Scientist: Our target is a putative enzyme from the Terrabacteria group, and a nanobody is modelled against a mostly helical site on it.

Target: MYNVPQAIGPYSPYRKAGTLLFTSGQLPIDPETNELEDTFTDQCKRSLMNIQSILEKENLKMEDVIKTTVLLKDLSDFDEVNRLFEDFFEEPYPARTAFEVSKLPKNAMIEIEAIAFLK

Starting nanobody: QVQLVESGGGMVQPGGSLRLSCAASGFSFIFYPMSWVRRAPGKGPEWVSSISAIGNKKLYADSVKGRFTISRDNAKNTLYLQMNSLKPEDTALYYCAKLKYLRSGEILDWGQGTQVTVSS

Structure prediction before any mutation:
Amino acid sequence: MYNVPQAIGPYSPYRKAGTLLFTSGQLPIDPETNELEDTFTDQCKRSLMNIQSILEKENLKMEDVIKTTVLLKDLSDFDEVNRLFEDFFEEPYPARTAFEVSKLPKNAMIEIEAIAFLK
Amino acid sequence: QVQLVESGGGMVQPGGSLRLSCAASGFSFIFYPMSWVRRAPGKGPEWVSSISAIGNKKLYADSVKGRFTISRDNAKNTLYLQMNSLKPEDTALYYCAKLKYLRSGEILDWGQGTQVTVSS
């Protein structure tokens, strides 16, 4: 798979503890251009792809994700999140928290973090 | 501009194998689920197989399950269809298609197709 966006501050892209892997919140930034994707749909796809790229560094797959937290600029996009989650995950789906925030870094429309189970 | 270029078609005997390829350009291939659709002579389009953007989910029509395998190489922007145990009813023009969603069936773009002919 491909790279993840480079960290732009004092945080790790992910950390491991016991049997769990924790990602940082993934902004919808193309790691090659360092720019946000244009539409909400493409931003959501990019954030999920960035999570998948992190998991690949530890030989994990999207099926190993047990929890996601979805930060949304606008909750009216929640139905689109559901449609894309159906494409990116299989049952049993990860547990999920989703809520609306006043602002995200770089004026993104979505940010997603994940917790995965190490094998 | 989006381009989808299929190749690998040809004539083959029943029971034979072919591998189709679809070279994609002009869009971010890794963002989109992809599909193979075929059109047999005198018939409308028939969905064959779909694959998720990251390749972790693969769907097949009942008529090809166990014989066909869809795959993708996101580093090469290429979609594949491995066709084994071919039958005369598999004769068709095979199209590569870019999907909006894996399960919705909405096709955003099509290729020109590659002909597969299965006959003795």
């Amino acid at each position: 798979m491909y790279n993840v966006p480079q960290a732009i501050g004092p945080y790790s892209p992910y950390r491991k503890a016991g049997t769990l892997l924790f990602t940082s919140g993934q902004l919808p930034i193309d790691p090659e251009t360092n720019e946000l994707e244009d539409t909400f749909t493409d931003q959501c796809k990019r954030s999920l792809m960035n999570i998948q790229s992190i998991l690949e560094k530890e030989n994990l797959k999207m099926e190993d994700v047990i929890k996601t937290t979805v930060l949304l600029k606008d909750l009216s996009d929640f139905d689109e999140v559901n449609r894309l989650f159906e494409d990116f995950f299989e049952e049993p789906y990860p547990a999920r928290t989703a809520f609306e925030v006043s602002k995200l870094p770089k004026n993104a429309m979505i940010e997603i973090e994940a917790i995965a189970f190490l094998k | 501009q989006v381009q989808l270029v299929e190749s690998g078609g040809g004539m083959v005997q029943p029971g034979g194998s072919l591998r189709l390829s679809c070279a994609a350009s002009g869009f971010s291939f890794i963002f989109y689920p992809m599909s193979w659709v075929r059109r047999a002579p005198g018939k409308g389009p028939e969905w064959v197989s779909s694959i998720s953007a990251i390749g972790n989910k693969k769907l097949y029509a009942d008529s090809v399950k166990g014989r066909f395998t869809i795959s993708r190489d996101n580093a090469k922007n290429t979609l594949y269809l491995q066709m084994n145990s071919l039958k005369p009813e598999d004769t068709a023009l095979y199209y590569c298609a870019k999907l909006k969603y894996l399960r919705s069936g909405e096709i955003l773009d099509w290729g020109q197709g590659t002909q597969v002919t299965v006959s003795s």

What lines that site?

Colleague: The target's hydrophobic M49, M62, L84 and F88 lie among charged residues such as K45, R46, E80, D87 and E90. Numbering is sequential along each chain, not by antibody convention. Every structure and outcome here comes from comparing computed interfaces, not from measurement.

Scientist: The first trial changes I to V at position 54 in the binder's CDR2 and Y to I at 101 in CDR3. I54 touches target M49, Q52, M62 and F88; Y101 hydrogen-bonds to target E80 and meets R83 and L84. Is the binder stickier?

Colleague: No, it's predicted to be less sticky, so the start remains the incumbent. The variant has no reliable placement to explain why.

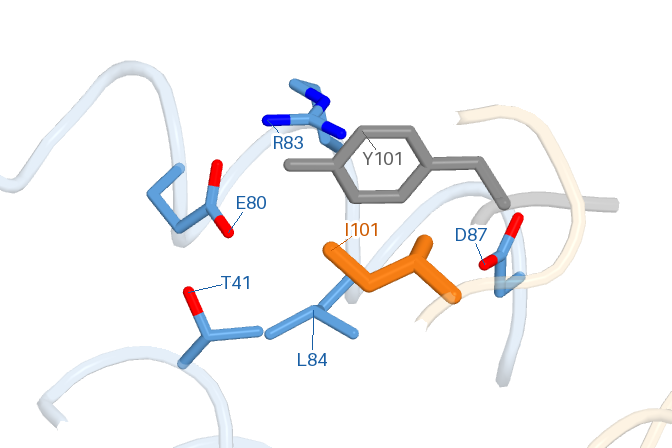
Y to I at 101 near target E80, R83 and L84, with the old side chain gray, the new orange and target residues blue. Dashes in these pictures mark polar contacts in a single prediction; the discussion ignores those that don't recur across predictions.

Scientist: Take A to P at 53 and K to V at 57, in CDR2. A53 grazes target M49; K57 hydrogen-bonds to the target backbone at E86 and F89 and touches E90. Your best estimate?

Colleague: Binding strengthens, by this estimate, and both edits carry forward. P53 rests against target F88, while V57 keeps only E90. Nonpolar packing may outweigh the lost bonds, though neither edit is isolated.

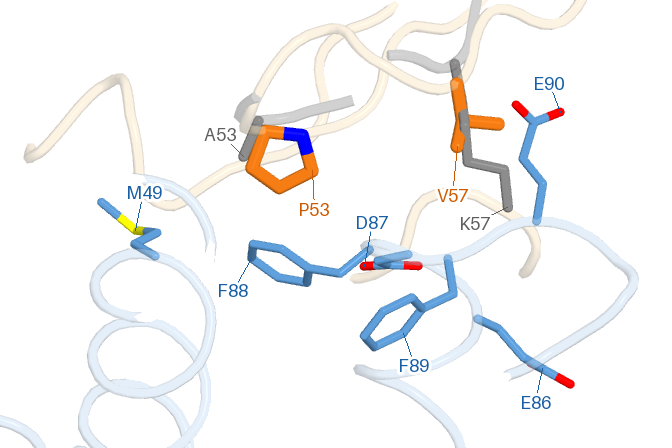
A to P at 53 and K to V at 57, near target M49, F88 and E90.

Scientist: What's the verdict on I to V at 54 alone, where isoleucine now touches target Q52 and F88?

Colleague: Unfavourable, with weaker predicted binding. Valine keeps both neighbours, so the contacts don't explain the drop.

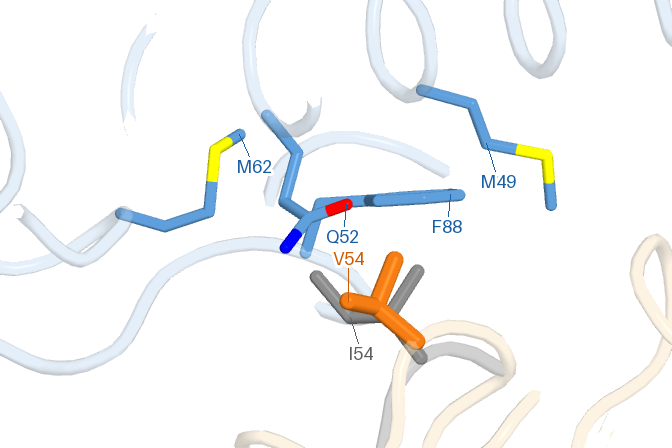
I to V at 54, near target Q52 and F88.

Scientist: Do F to N at 31 and Y to D at 101 make it stickier? F31, in CDR1, spans target E37, D42, K45, R46 and M49; Y101 hydrogen-bonds to target E80 and R83.

Colleague: No, far less sticky in the prediction, with no dependable pose. Losing both rings probably removes much packing.

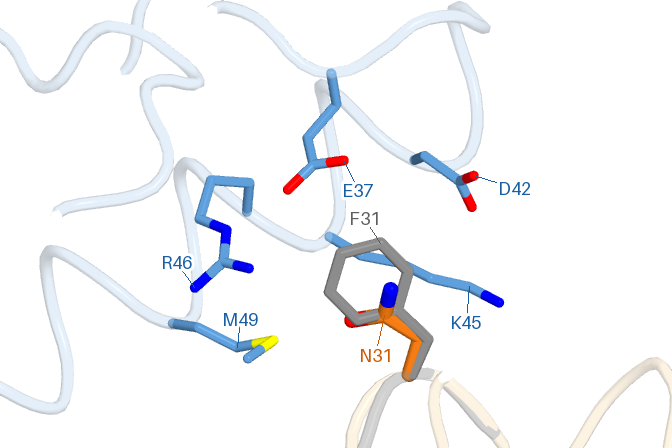
F to N at 31, overlaid on the earlier pose near target K45 and R46.

Scientist: How would you estimate I to V at 54 with V to I at 57? I54 touches target Q52 and F88, and V57 touches target E90.

Colleague: Predicted binding strengthens, making this the incumbent. V54 keeps those partners, while I57 reaches target F88, F89 and E90. Since V54 alone hurts, the gain points to isoleucine, probably through its extra reach.

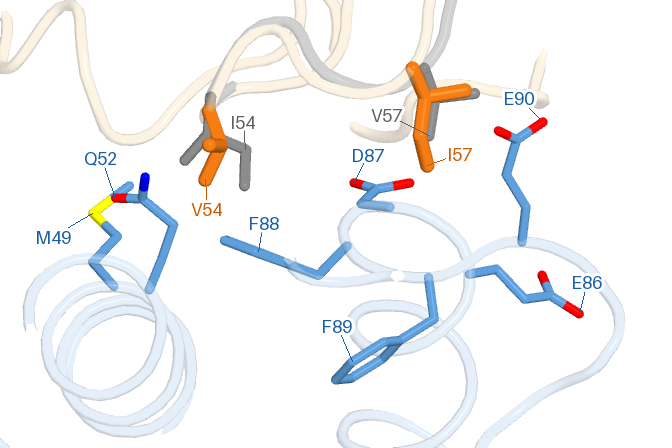
I to V at 54 and V to I at 57, near target Q52, F88, F89 and E90.

Scientist: Your verdict on N to P at 56 and Y to M at 101? N56, in CDR2, touches target M62 and bonds to F88's backbone; Y101 bonds to target E80.

Colleague: Unfavourable: modelled binding weakens. P56 only brushes target Q52, and M101 meets target T41, R83 and L84. Binder K100 gains a backbone bond to target K45, but binder V54 loses target F88. Giving up the original hydrogen bonds may be the cost.

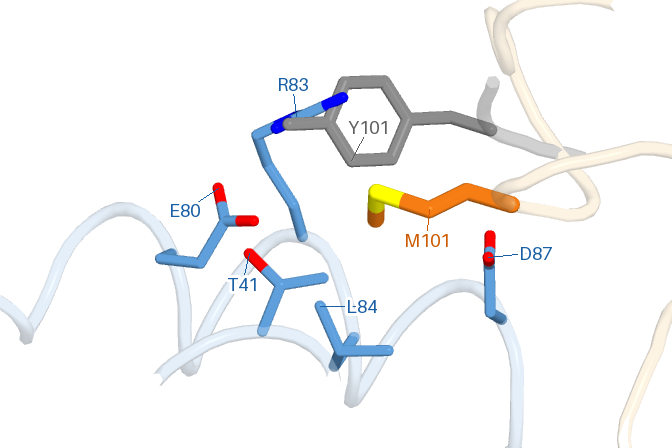
Y to M at 101, near target T41, E80, R83 and L84.

Scientist: Does I to R at 57 make it stickier? Isoleucine lies against target F88, F89 and E90.

Colleague: No, it's computed to be far less sticky, and its placement is uncertain. Despite the nearby acidic residues, this spot seems to prefer nonpolar packing.

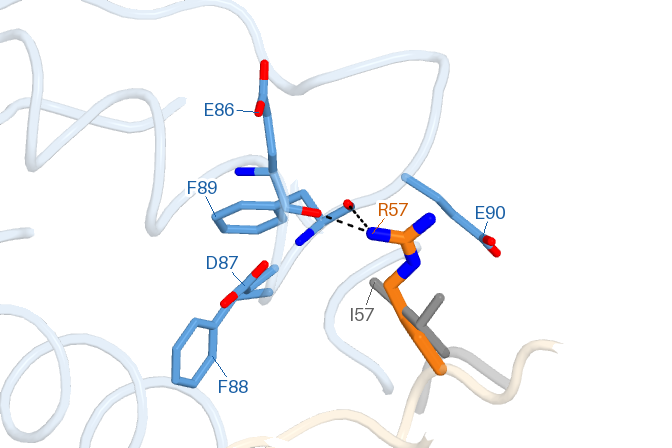
I to R at 57, near target F88, F89 and E90.

Scientist: Could you estimate V to Y at 54 with L to V at 102? V54 touches target Q52 and F88; L102, in CDR3, touches target D87 and bonds to it through its own backbone.

Colleague: Binding weakens greatly, by this estimate. V102 keeps those contacts, while Y54 meets target M49 and Q52 and bonds to S53. Binder positions 53 and 54 lose target F88, and 57 loses F89. Despite gains elsewhere, the ring may displace CDR2.

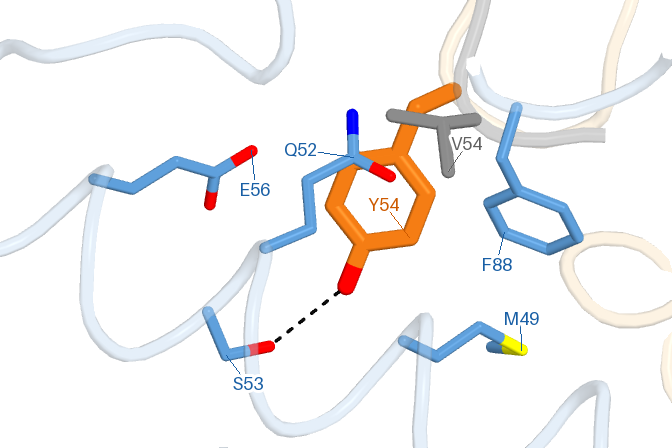
V to Y at 54, near target M49, Q52 and S53.

Scientist: What's the verdict on N to V at 56 and L to N at 102, which bond to target F88 and D87 respectively?

Colleague: Unfavourable, with far weaker predicted binding and no trustworthy pose. Valine's side chain cannot hydrogen-bond, which may contribute, but either edit could be responsible.

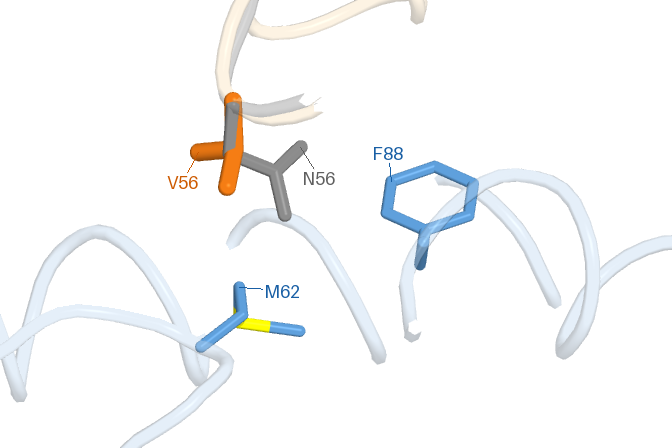
N to V at 56, overlaid on the earlier pose near target M62 and F88.

Scientist: Is it stickier with F to Y at 31 and I to L at 57? F31 covers the patch around target K45, and I57 touches target F88 through E90.

Colleague: No, far less sticky as modelled. Y31 adds hydrogen bonds to target E37 and R46, and L57 keeps isoleucine's partners. However, position 31 loses its packing against target K45, and binder V54 loses target F88. Fit apparently matters more than added bonds.

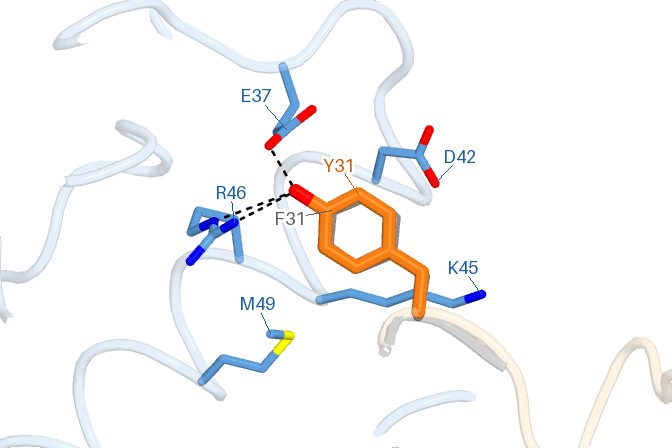
F to Y at 31, near target E37, K45 and R46.

Scientist: Your estimate for P to N at 33, a CDR1 residue that just skims target D87?

Colleague: It roughly preserves predicted binding, so the incumbent stays. N33 contacts and hydrogen-bonds to target D87, perhaps merely replacing bonds to water.

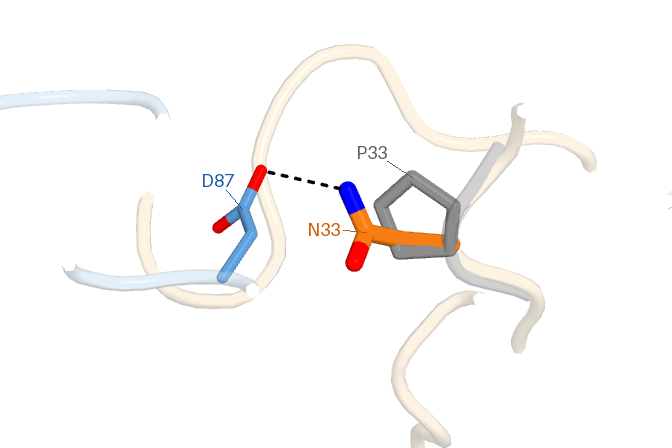
P to N at 33, beside target D87.

Scientist: And the verdict on F to Y at 31, beside target K45 and R46, with P to R at 33, beside target D87?

Colleague: Unfavourable: expected binding is far weaker, and the pose is unresolved. Both tyrosine variants at 31 fare badly, but neither isolates that edit.

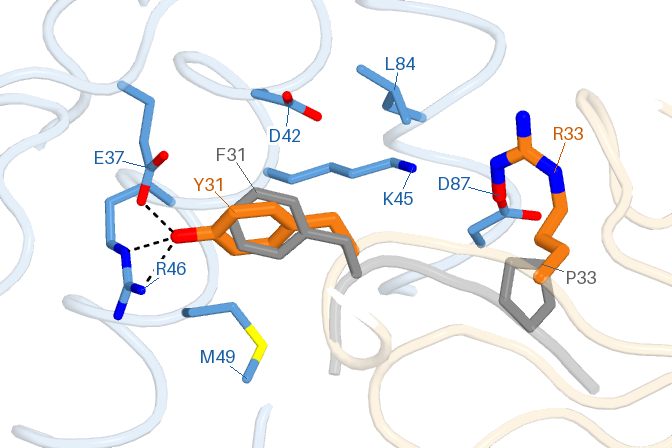
F to Y at 31 and P to R at 33, near target K45, R46 and D87.

Scientist: Do F to S at 31 and Y to K at 101 make it stickier? Those rings sit by target K45 and E80 respectively.

Colleague: No, far less sticky by prediction, without a credible placement. Any attraction between lysine and target E80 presumably cannot repay the lost packing.

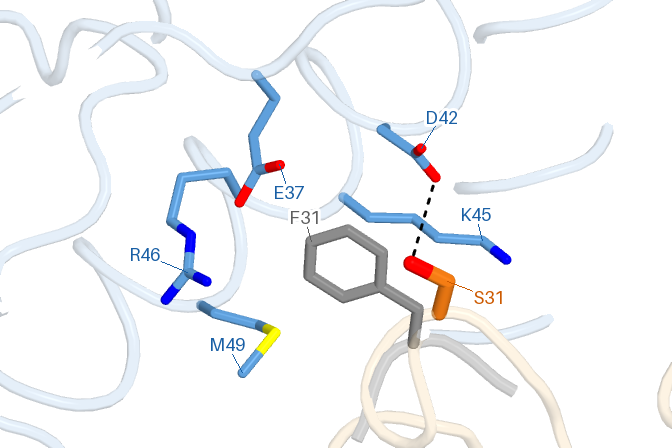
F to S at 31, near target D42, K45 and R46.

Scientist: What do you estimate for F to W at 31, where phenylalanine touches target E37, D42, K45, R46 and M49?

Colleague: Computed binding weakens sharply. Tryptophan keeps all but target M49, so contacts explain little; it may be too bulky.

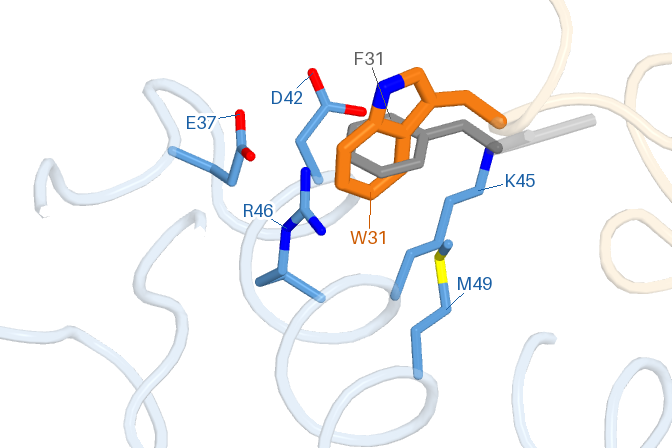
F to W at 31, near target K45, R46 and M49.

Scientist: Your verdict on I to K at 57 and L to I at 102? I57 meets target F88 through E90, and L102 meets target D87.

Colleague: Unfavourable, with far weaker modelled binding. I102 keeps its contacts, K57 trades packing against target F88 and F89 for bonds to the E86 and F89 backbone, and binder F31 loses target M49. As with arginine, charge at 57 is a plausible cause.

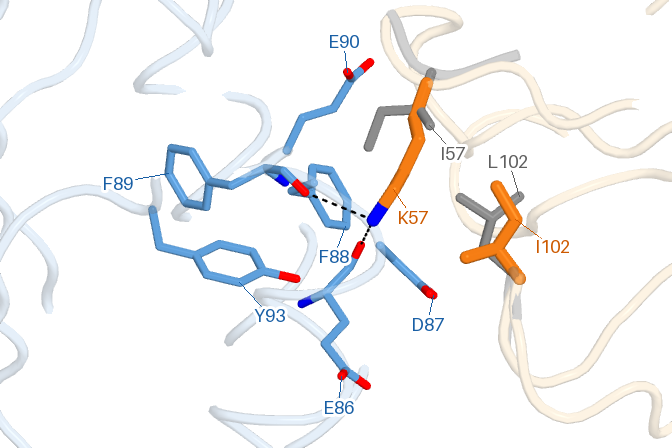
I to K at 57 and L to I at 102, near target E86, D87 and F89.

Scientist: Is it stickier with F to K at 31 and I to H at 57, replacing the contacts around target K45 and F89?

Colleague: No, it's predicted to be far less sticky, with no settled pose. Target K45 and R46 might repel lysine, though histidine could also contribute.

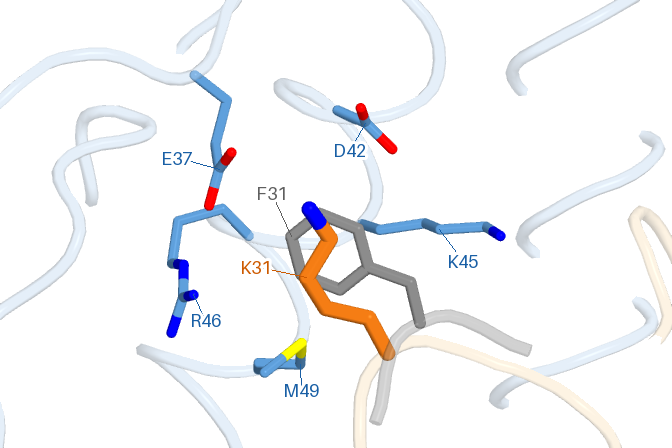
F to K at 31, near target D42, K45 and R46.

Scientist: Could you estimate F to L at 31? The ring touches target E37, D42, K45, R46 and M49.

Colleague: Binding strengthens, by this estimate, and the edit is kept. L31 gives up target E37 and M49 but retains the rest, including its backbone bond to K45. Binder V54 gains target M49 and M62, and binder Y101 gains target L84. The smaller side chain may let the other loops settle closer.

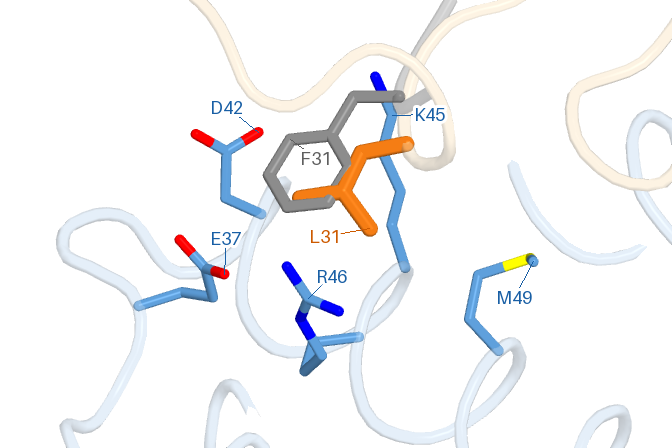
F to L at 31, near target D42, K45 and R46.

Scientist: Which design ranks highest overall?

Colleague: That one, carrying L31, P53, V54 and I57. It ranks far above the start, with a confidently predicted interface.

Its sequence: QVQLVESGGGMVQPGGSLRLSCAASGFSFILYPMSWVRRAPGKGPEWVSSISPVGNIKLYADSVKGRFTISRDNAKNTLYLQMNSLKPEDTALYYCAKLKYLRSGEILDWGQGTQVTVSS

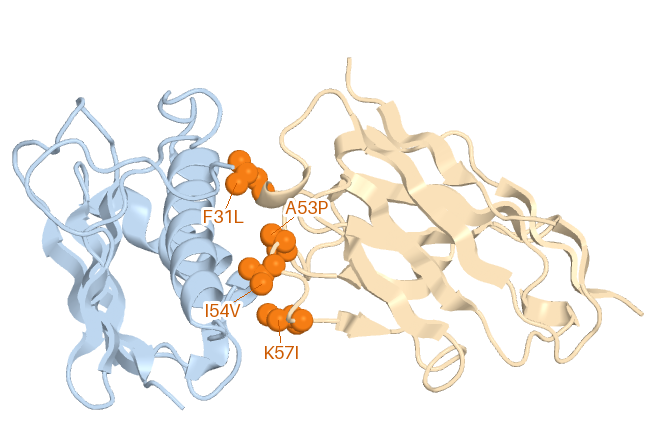
The final complex, with the target pale blue, the binder pale orange and side chains differing from the start as orange spheres.

Scientist: So what does this target want from a binder?

Colleague: The predictions favour modestly sized hydrophobic side chains: leucine at 31 against target D42, K45 and R46, proline at 53 and valine or isoleucine at 54 around target F88, and isoleucine at 57 by target F89 and E90. Valine at 54 is no improvement by itself.

They also favour keeping binder N56, Y101 and L102, which hydrogen-bond to target F88, E80 and D87 respectively, although those positions change only in paired edits. Avoid tryptophan at 31 and positive charge at 57. Paired edits also argue against polar residues at 31, bulk at 54, and trading close packing for extra hydrogen bonds.